The target is an AsnC family transcriptional regulator from Actinomycetota.

Target sequence: MITGYRATVDLRALNRPVQALLAVRIRPPSREVIEGFKTYLMTLPEVLSVYVVAGSDDFLVHVAVPDVDRLHAFLMDRFSGRREVVDFRSSIIYQHVAGEAIAPLE

Starting binder sequence: SAEERRERFLELMARGVPVHFRRDPRSGRFHAILEVPPDISEEEAEEAVELLRSRGFDASVRRLN

The two are predicted to dock like this:
């Protein structure tokens, strides 16, 4: 069952060539706080996708921005003011390689 | 220069040097920590820290063993 179609977008053509993955820890990790932060992230134009995860972190956030200065401004402006965010790590993404086929696994 | 600092920062990130941001419970401000492996020189680490400070972060280096 195909649920949709998506085009591959050249982020450089959109002036967003710098990508980062942010591993974020929320406190308290209650349903209400996690849902609120998820909703907040979905309003941010820098955010490409959001993963709600189990483990030491609560979110993985994929962002794309014009350059490193804009990445740091995003972190300062969008994350520093959120009281529920107590900890995060940023990693620059230097390569993304997509899988070729989606098939059921045994 | 500012451009040289940006390039140094990207070089450190490419070598797998993460930036860890932790909220200081006393001040409520984030402190940025560069966790550097032993093969990164003090001078290289300090250049990257200065970039973070120029963007308004409190920033420091933590050396890994």

All structures and binding effects described here are computed predictions, not measurements.

What does Leu10Tyr+Arg23Met do to the starting binder, our first template? Leu10, in the first helix, rests against the target's Val68 and Ile92 and hydrogen-bonds to Tyr94 through the backbone. Arg23, on the first strand, pairs with the target's Val86 and hydrogen-bonds to the backbone of Ser80, Arg82 and Val85. Predicted affinity falls, and the binder cannot be placed reliably. Methionine cannot supply arginine's side-chain hydrogen bonds and tyrosine may crowd its site, so either replacement could be responsible.

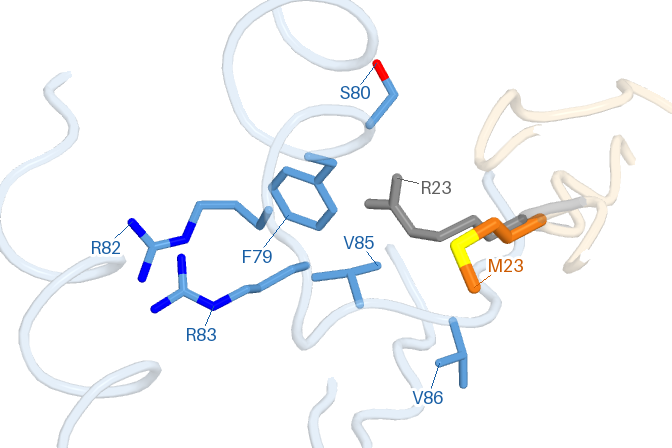
Arg23Met near the target's Ser80, Arg82 and Val85, with the old side chain gray, the new one orange and target residues blue. Here and below, any dashes link polar atoms that lie close in one sampled model; the text counts only contacts that most of the models share.

How does Arg23Thr+Phe57Ile fare? Arg23 reaches for those same backbone groups, while Phe57, in a binder loop, lies against the target's His72 and Met76. The modelled interaction gets weaker, again with no trustworthy placement. Threonine is probably too short to span arginine's distance, and isoleucine lacks a flat ring, but this trial cannot separate the two effects.

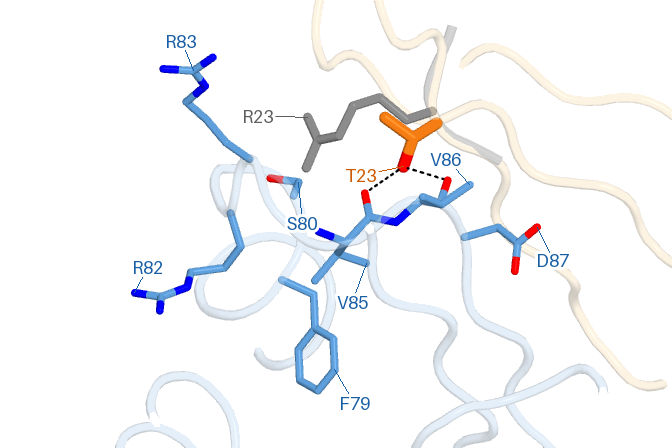
Arg23Thr beside the target's Ser80, Arg82, Val85 and Val86.

What about Pro18Ile+Gly56Ala, at the margins of the interface? Pro18, on the first strand, grazes the target's Ser90, and Gly56, in the loop, grazes Met76. The pair is predicted to be tolerated, with no real gain, and the template stays. Ile18 meets the target's Arg89 and Ala56 remains peripheral, while the binder's Arg55 loses contact with His72. Small gains and losses may cancel.

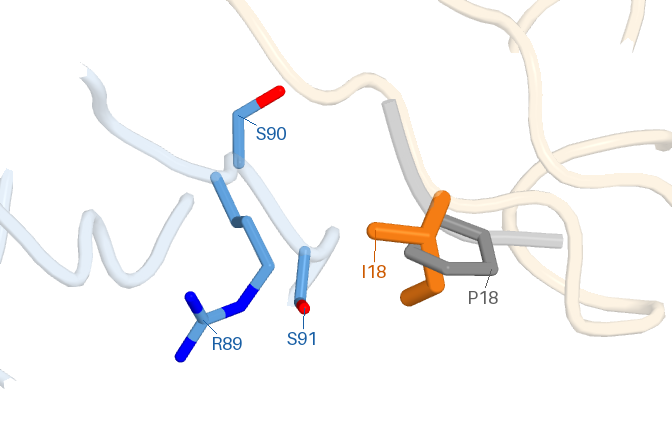
Pro18Ile alongside the target's Arg89, Ser90 and Ser91.

What follows from Pro18Thr+Arg55Tyr? Pro18 only skims the target's Ser90, and Arg55, in the second helix, leans on the target's His72. The modelled interface improves, and this design becomes the template. Thr18 lightly brushes the target's Ser90 and Ser91, while Tyr55 covers Val68, Asp69 and His72 and hydrogen-bonds to Asp69. A broad ring plausibly suits this helical surface, although the credit cannot yet be divided.

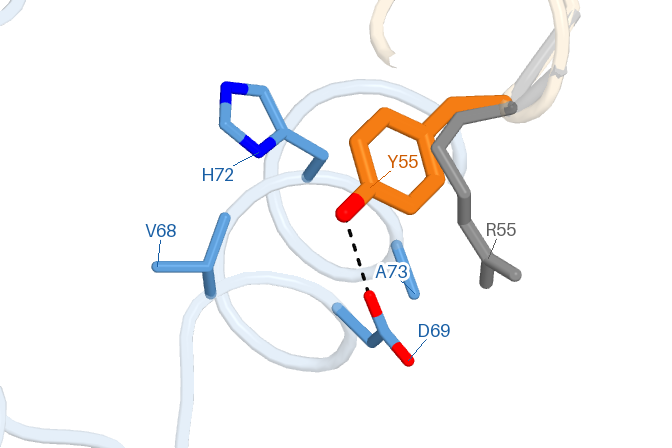
Arg55Tyr facing the target's Val68, Asp69 and His72.

Does Arg22Gln make a difference? Arg22 sits on the first strand against the target's Asp87. Predicted affinity holds steady, so the template is unchanged. Gln22 makes only glancing contact with the target's Val86 and Asp87, suggesting that a positive charge here contributes little, even beside an acid.

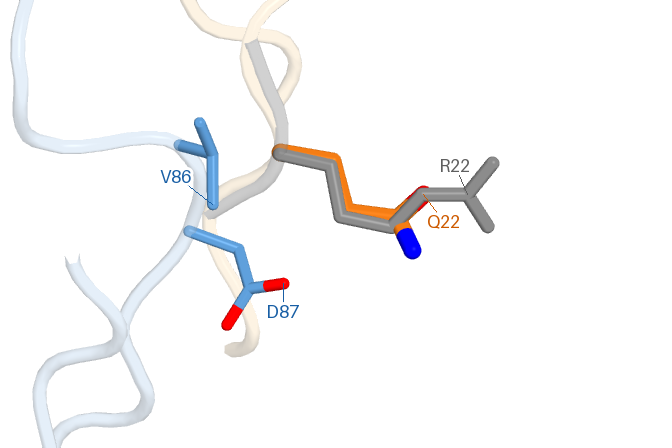
Arg22Gln next to the target's Val86 and Asp87.

What happens with Arg6Tyr? Arg6, in the first helix, touches the target's Asp67, Val68 and Asp69 and forms a salt bridge with Asp69. The replacement is predicted to be severely damaging, and no dependable complex emerges. A flexible, positive side chain likely suits this acidic patch much better than a rigid, neutral ring.

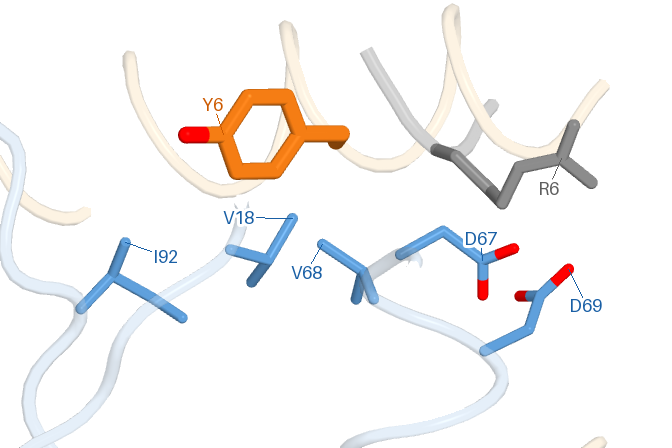
Arg6Tyr by the target's Asp67, Val68 and Asp69.

Where does Arg23Gln+Phe57Tyr lead? Arg23 bonds to the target's backbone at Ser80, Arg82 and Val85, and Phe57 contacts His72 and Met76. The combination is predicted to be harmless but no better, and is not carried forward. Gln23 keeps the bonds to the target's Arg82 and Val85 and the pairing with Val86. Tyr57 retains its neighbours and adds a bond to the backbone of His72. Unlike methionine or threonine, glutamine is both long and a hydrogen-bond donor, which may let it stand in for arginine.

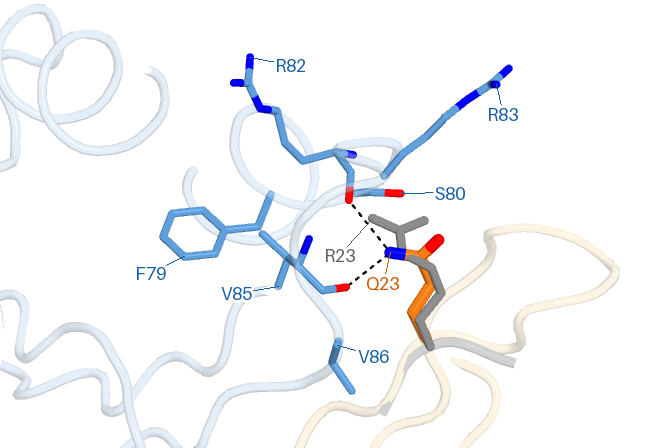
Arg23Gln near the target's Ser80, Arg82, Val85 and Val86.

How does the binder respond to Phe57Trp? The template's phenylalanine lies against His72 and Met76 on the target's helix. Predicted affinity rises sharply, giving a new template. Trp57 hydrogen-bonds to the target's His72 and spreads across Leu75, Met76 and Ser80, although the binder's Phe9 and Leu52 lose their close contact with His72. The larger indole probably buries more of this partly hydrophobic surface, while its NH offers histidine a polar partner.

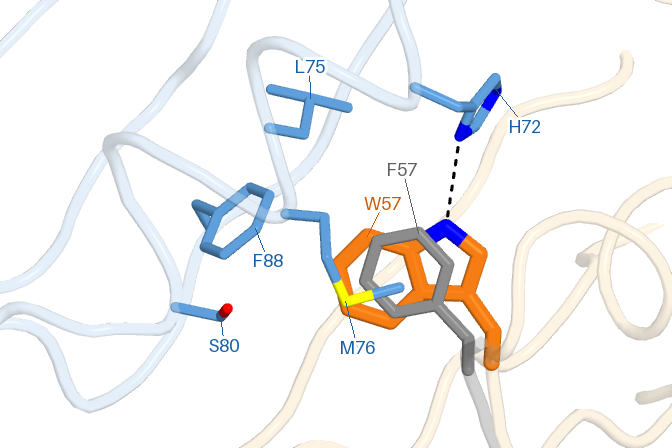
Phe57Trp among the target's His72, Leu75, Met76 and Ser80.

What comes of Phe21Tyr+Phe30Pro? Phe21, on the first strand, contacts the target's Leu75 and Phe88 and pairs with the Phe88 backbone. Phe30, on the second strand, covers the target's Ser80, Val85, Val86 and Phe88. The modelled interface deteriorates badly. Tyr21 adds hydrogen bonds to the target's His72 and Ser90, but Pro30 reaches only Met76, and the binder's Arg23 no longer pairs with Val86. Proline lacks a backbone NH and may distort the sheet, making it the likelier cause.

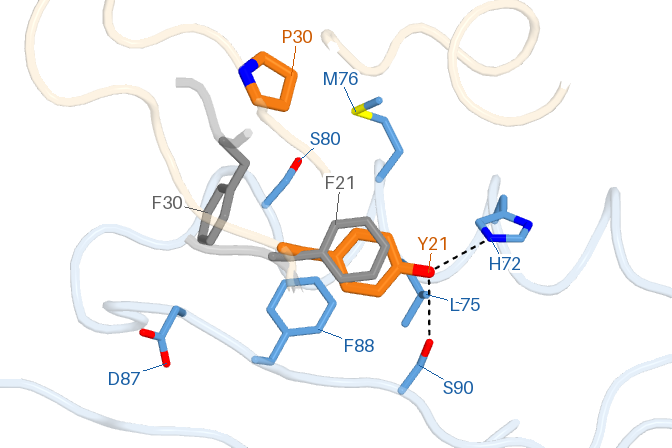
Phe21Tyr+Phe30Pro with the target's His72, Leu75, Met76, Phe88 and Ser90.

Does Leu52Asn matter? In this template Leu52, in the second helix, only just reaches the target's His72. The replacement is predicted to be harmful. Asn52 is equally peripheral, so its own contacts do not explain the result. Elsewhere the binder's His20 and Arg22 lose polar bonds to the target's Asp87, perhaps because leucine helps hold the binder's fold in shape.

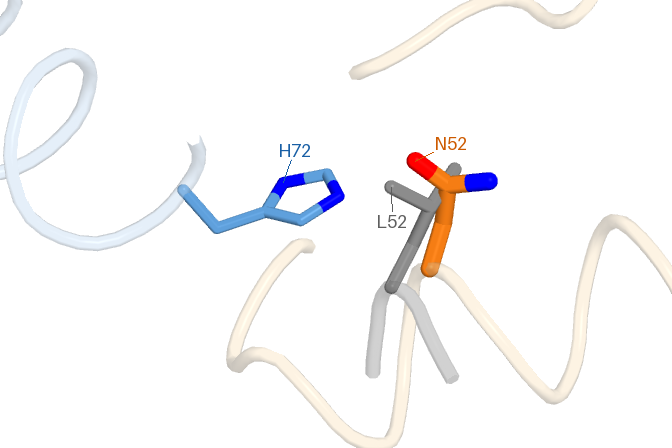
Leu52Asn near the target's His72.

What is the effect of Phe9Tyr? Phe9, in the first helix, now rests only on the target's Val68. The modelled interaction gets stronger, and Tyr9 joins the template. Its ring stays on Val68 and it gains a hydrogen bond to the target's His72. The added hydroxyl apparently finds a polar partner without sacrificing the hydrophobic contact.

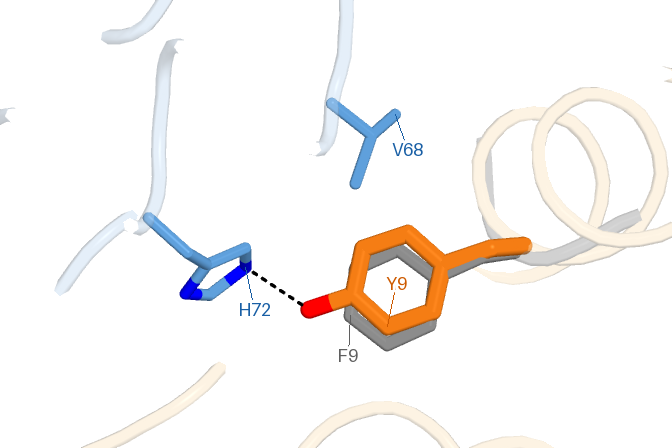
Phe9Tyr beside the target's Val68 and His72.

And Phe21Tyr on its own? Phe21 still sits against the target's Leu75 and Phe88. Predicted affinity is essentially unchanged, and the template keeps phenylalanine. Tyr21 makes the same contacts, with no new hydrogen bond this time. That points toward Pro30 as the source of the earlier loss, although the templates differ at position 9.

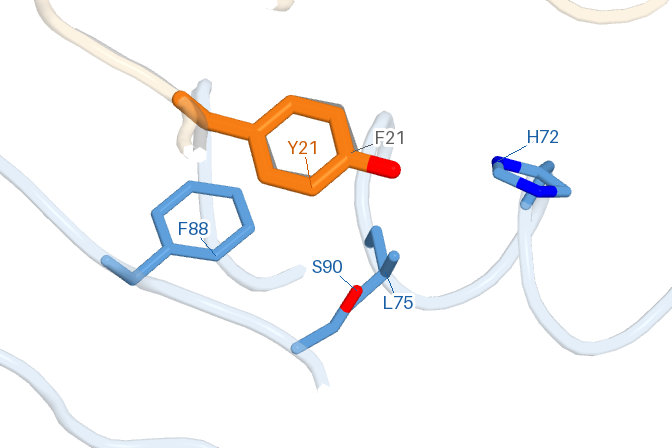
Phe21Tyr with the target's His72, Leu75, Phe88 and Ser90.

What if Tyr9Phe+Tyr55Arg restores two starting residues? Tyr9 touches the target's Val68 and bonds to His72, while Tyr55 spans Val68, Asp69 and His72 and bonds to Asp69. Predicted affinity falls steeply. Arg55 forms a salt bridge with the target's Asp69 but leaves Val68, and both Phe9 and Trp57 now lack a hydrogen bond to His72. The Phe9Tyr trial suggests that position 9 explains part of the drop, and the lost ring at 55 may explain the rest.

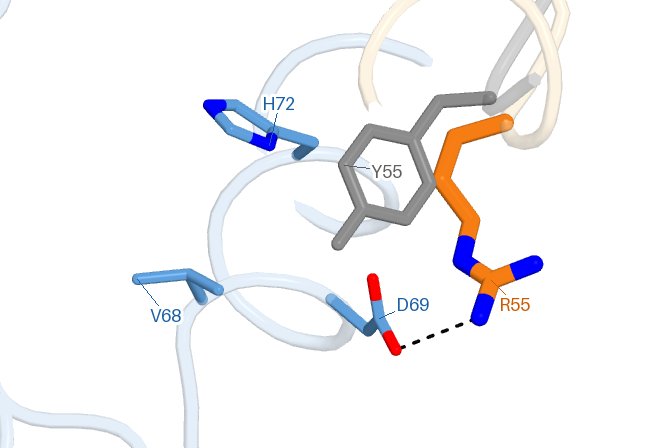
Tyr55Arg facing the target's Val68, Asp69 and His72.

How does Phe30Arg+Tyr55Phe compare? Phe30 covers the target's Ser80, Val85, Val86 and Phe88, and Tyr55 lies across Val68, Asp69 and His72, bonding to Asp69. The modelled interaction is about as strong as before, and the template stands. Phe55 keeps the same neighbours without the hydrogen bond, hinting that the ring matters more than the hydroxyl. Arg30 lies along the target's Met76 and Ser80 and bonds to the Met76 backbone, which may offset its lost hydrophobic contacts and the lost pairing of the binder's Arg23 with Val86.

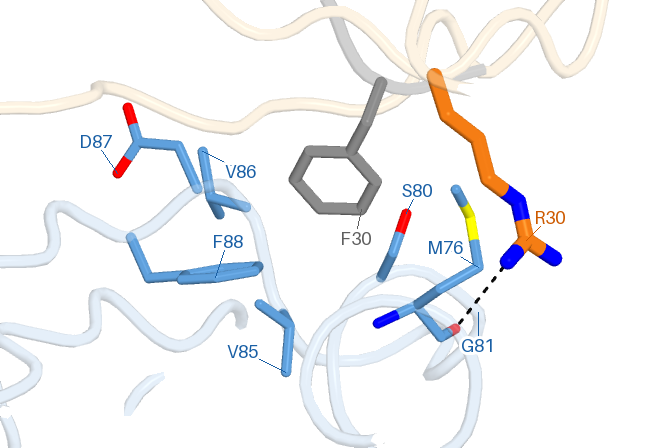
Phe30Arg near the target's Met76, Ser80, Val85, Val86 and Phe88.

What does Thr18Pro do alone? Thr18 sits against the target's Ser91, just before the binder's Val19 pairs with Ser90. The replacement is predicted to be very harmful. Pro18 merely skims those serines, a small change in contacts that hardly explains so large a loss. Threonine itself evidently matters in this template. It may support the strand pairing with a polar side chain suited to the serines, since isoleucine brought no gain in its earlier combination.

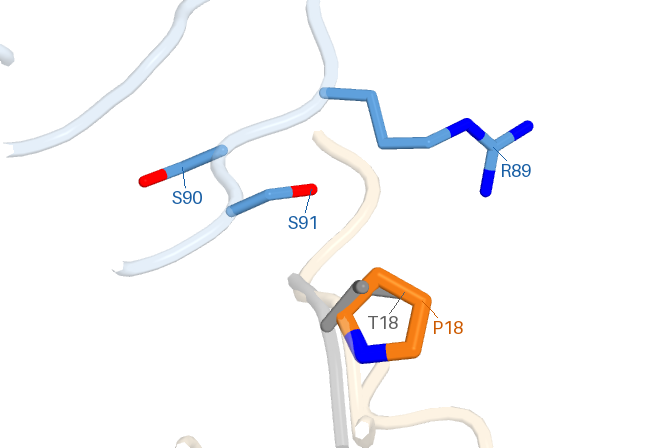
Thr18Pro alongside the target's Arg89, Ser90 and Ser91.

What results from Phe30Tyr+Trp57Tyr? Phe30 contacts the target's Ser80, Val85, Val86 and Phe88, while Trp57 bonds to His72 and covers Leu75, Met76 and Ser80. The modelled interaction gets much weaker. Tyr30 keeps the target's Ser80 and Phe88 and bonds to the Val85 backbone, but loses Val86. Tyr57 touches only His72 and Met76, as phenylalanine did. Given the earlier gain from tryptophan, its removal is the likelier cause, though Tyr30 may contribute.

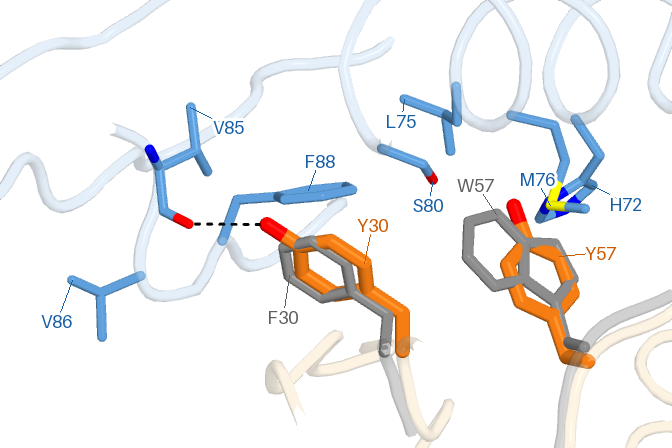
Phe30Tyr+Trp57Tyr with the target's His72, Leu75, Met76, Ser80, Val85 and Phe88.

The best design overall carries Phe9Tyr+Pro18Thr+Arg55Tyr+Phe57Trp. Its interface is confidently modelled, and its predicted affinity is far above that of the starting binder.

Final binder sequence: SAEERRERYLELMARGVTVHFRRDPRSGRFHAILEVPPDISEEEAEEAVELLRSYGWDASVRRLN

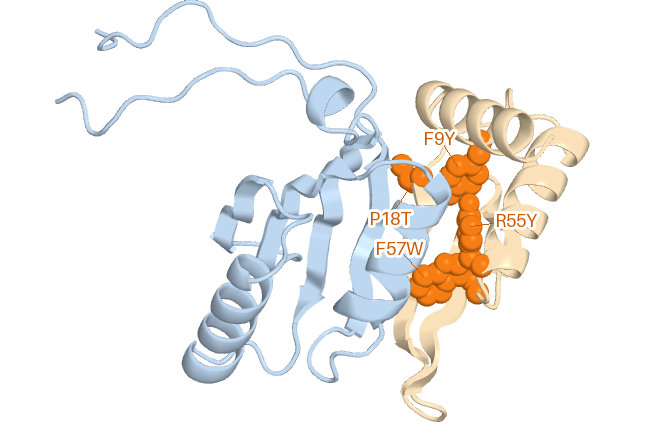
The final complex, with the target pale blue, the binder pale orange and side chains that differ from the start as orange spheres.

For this target, the predictions favor a binder that pairs a strand with the target's Val86, Phe88 and Ser90 and sets aromatic rings against the neighbouring helix. On the binder's strand, they favor threonine at 18, phenylalanine or tyrosine at 21, and a long hydrogen-bond donor at 23, arginine or possibly glutamine. Against the target's helix, they favor tryptophan at 57 over Leu75 and Met76, tyrosine at 9 bonding to His72, a ring at 55 over Val68, and arginine at 6 beside Asp69.

Leu10 and Phe30 supply further hydrophobic contact, although arginine at 30 is tolerated in one combination, and position 22 accepts glutamine. The predictions argue against proline at 18 and probably at 30, tyrosine at 6, asparagine at 52 and a smaller side chain at 57. Methionine or threonine at 23 also looks risky, though neither was tried alone.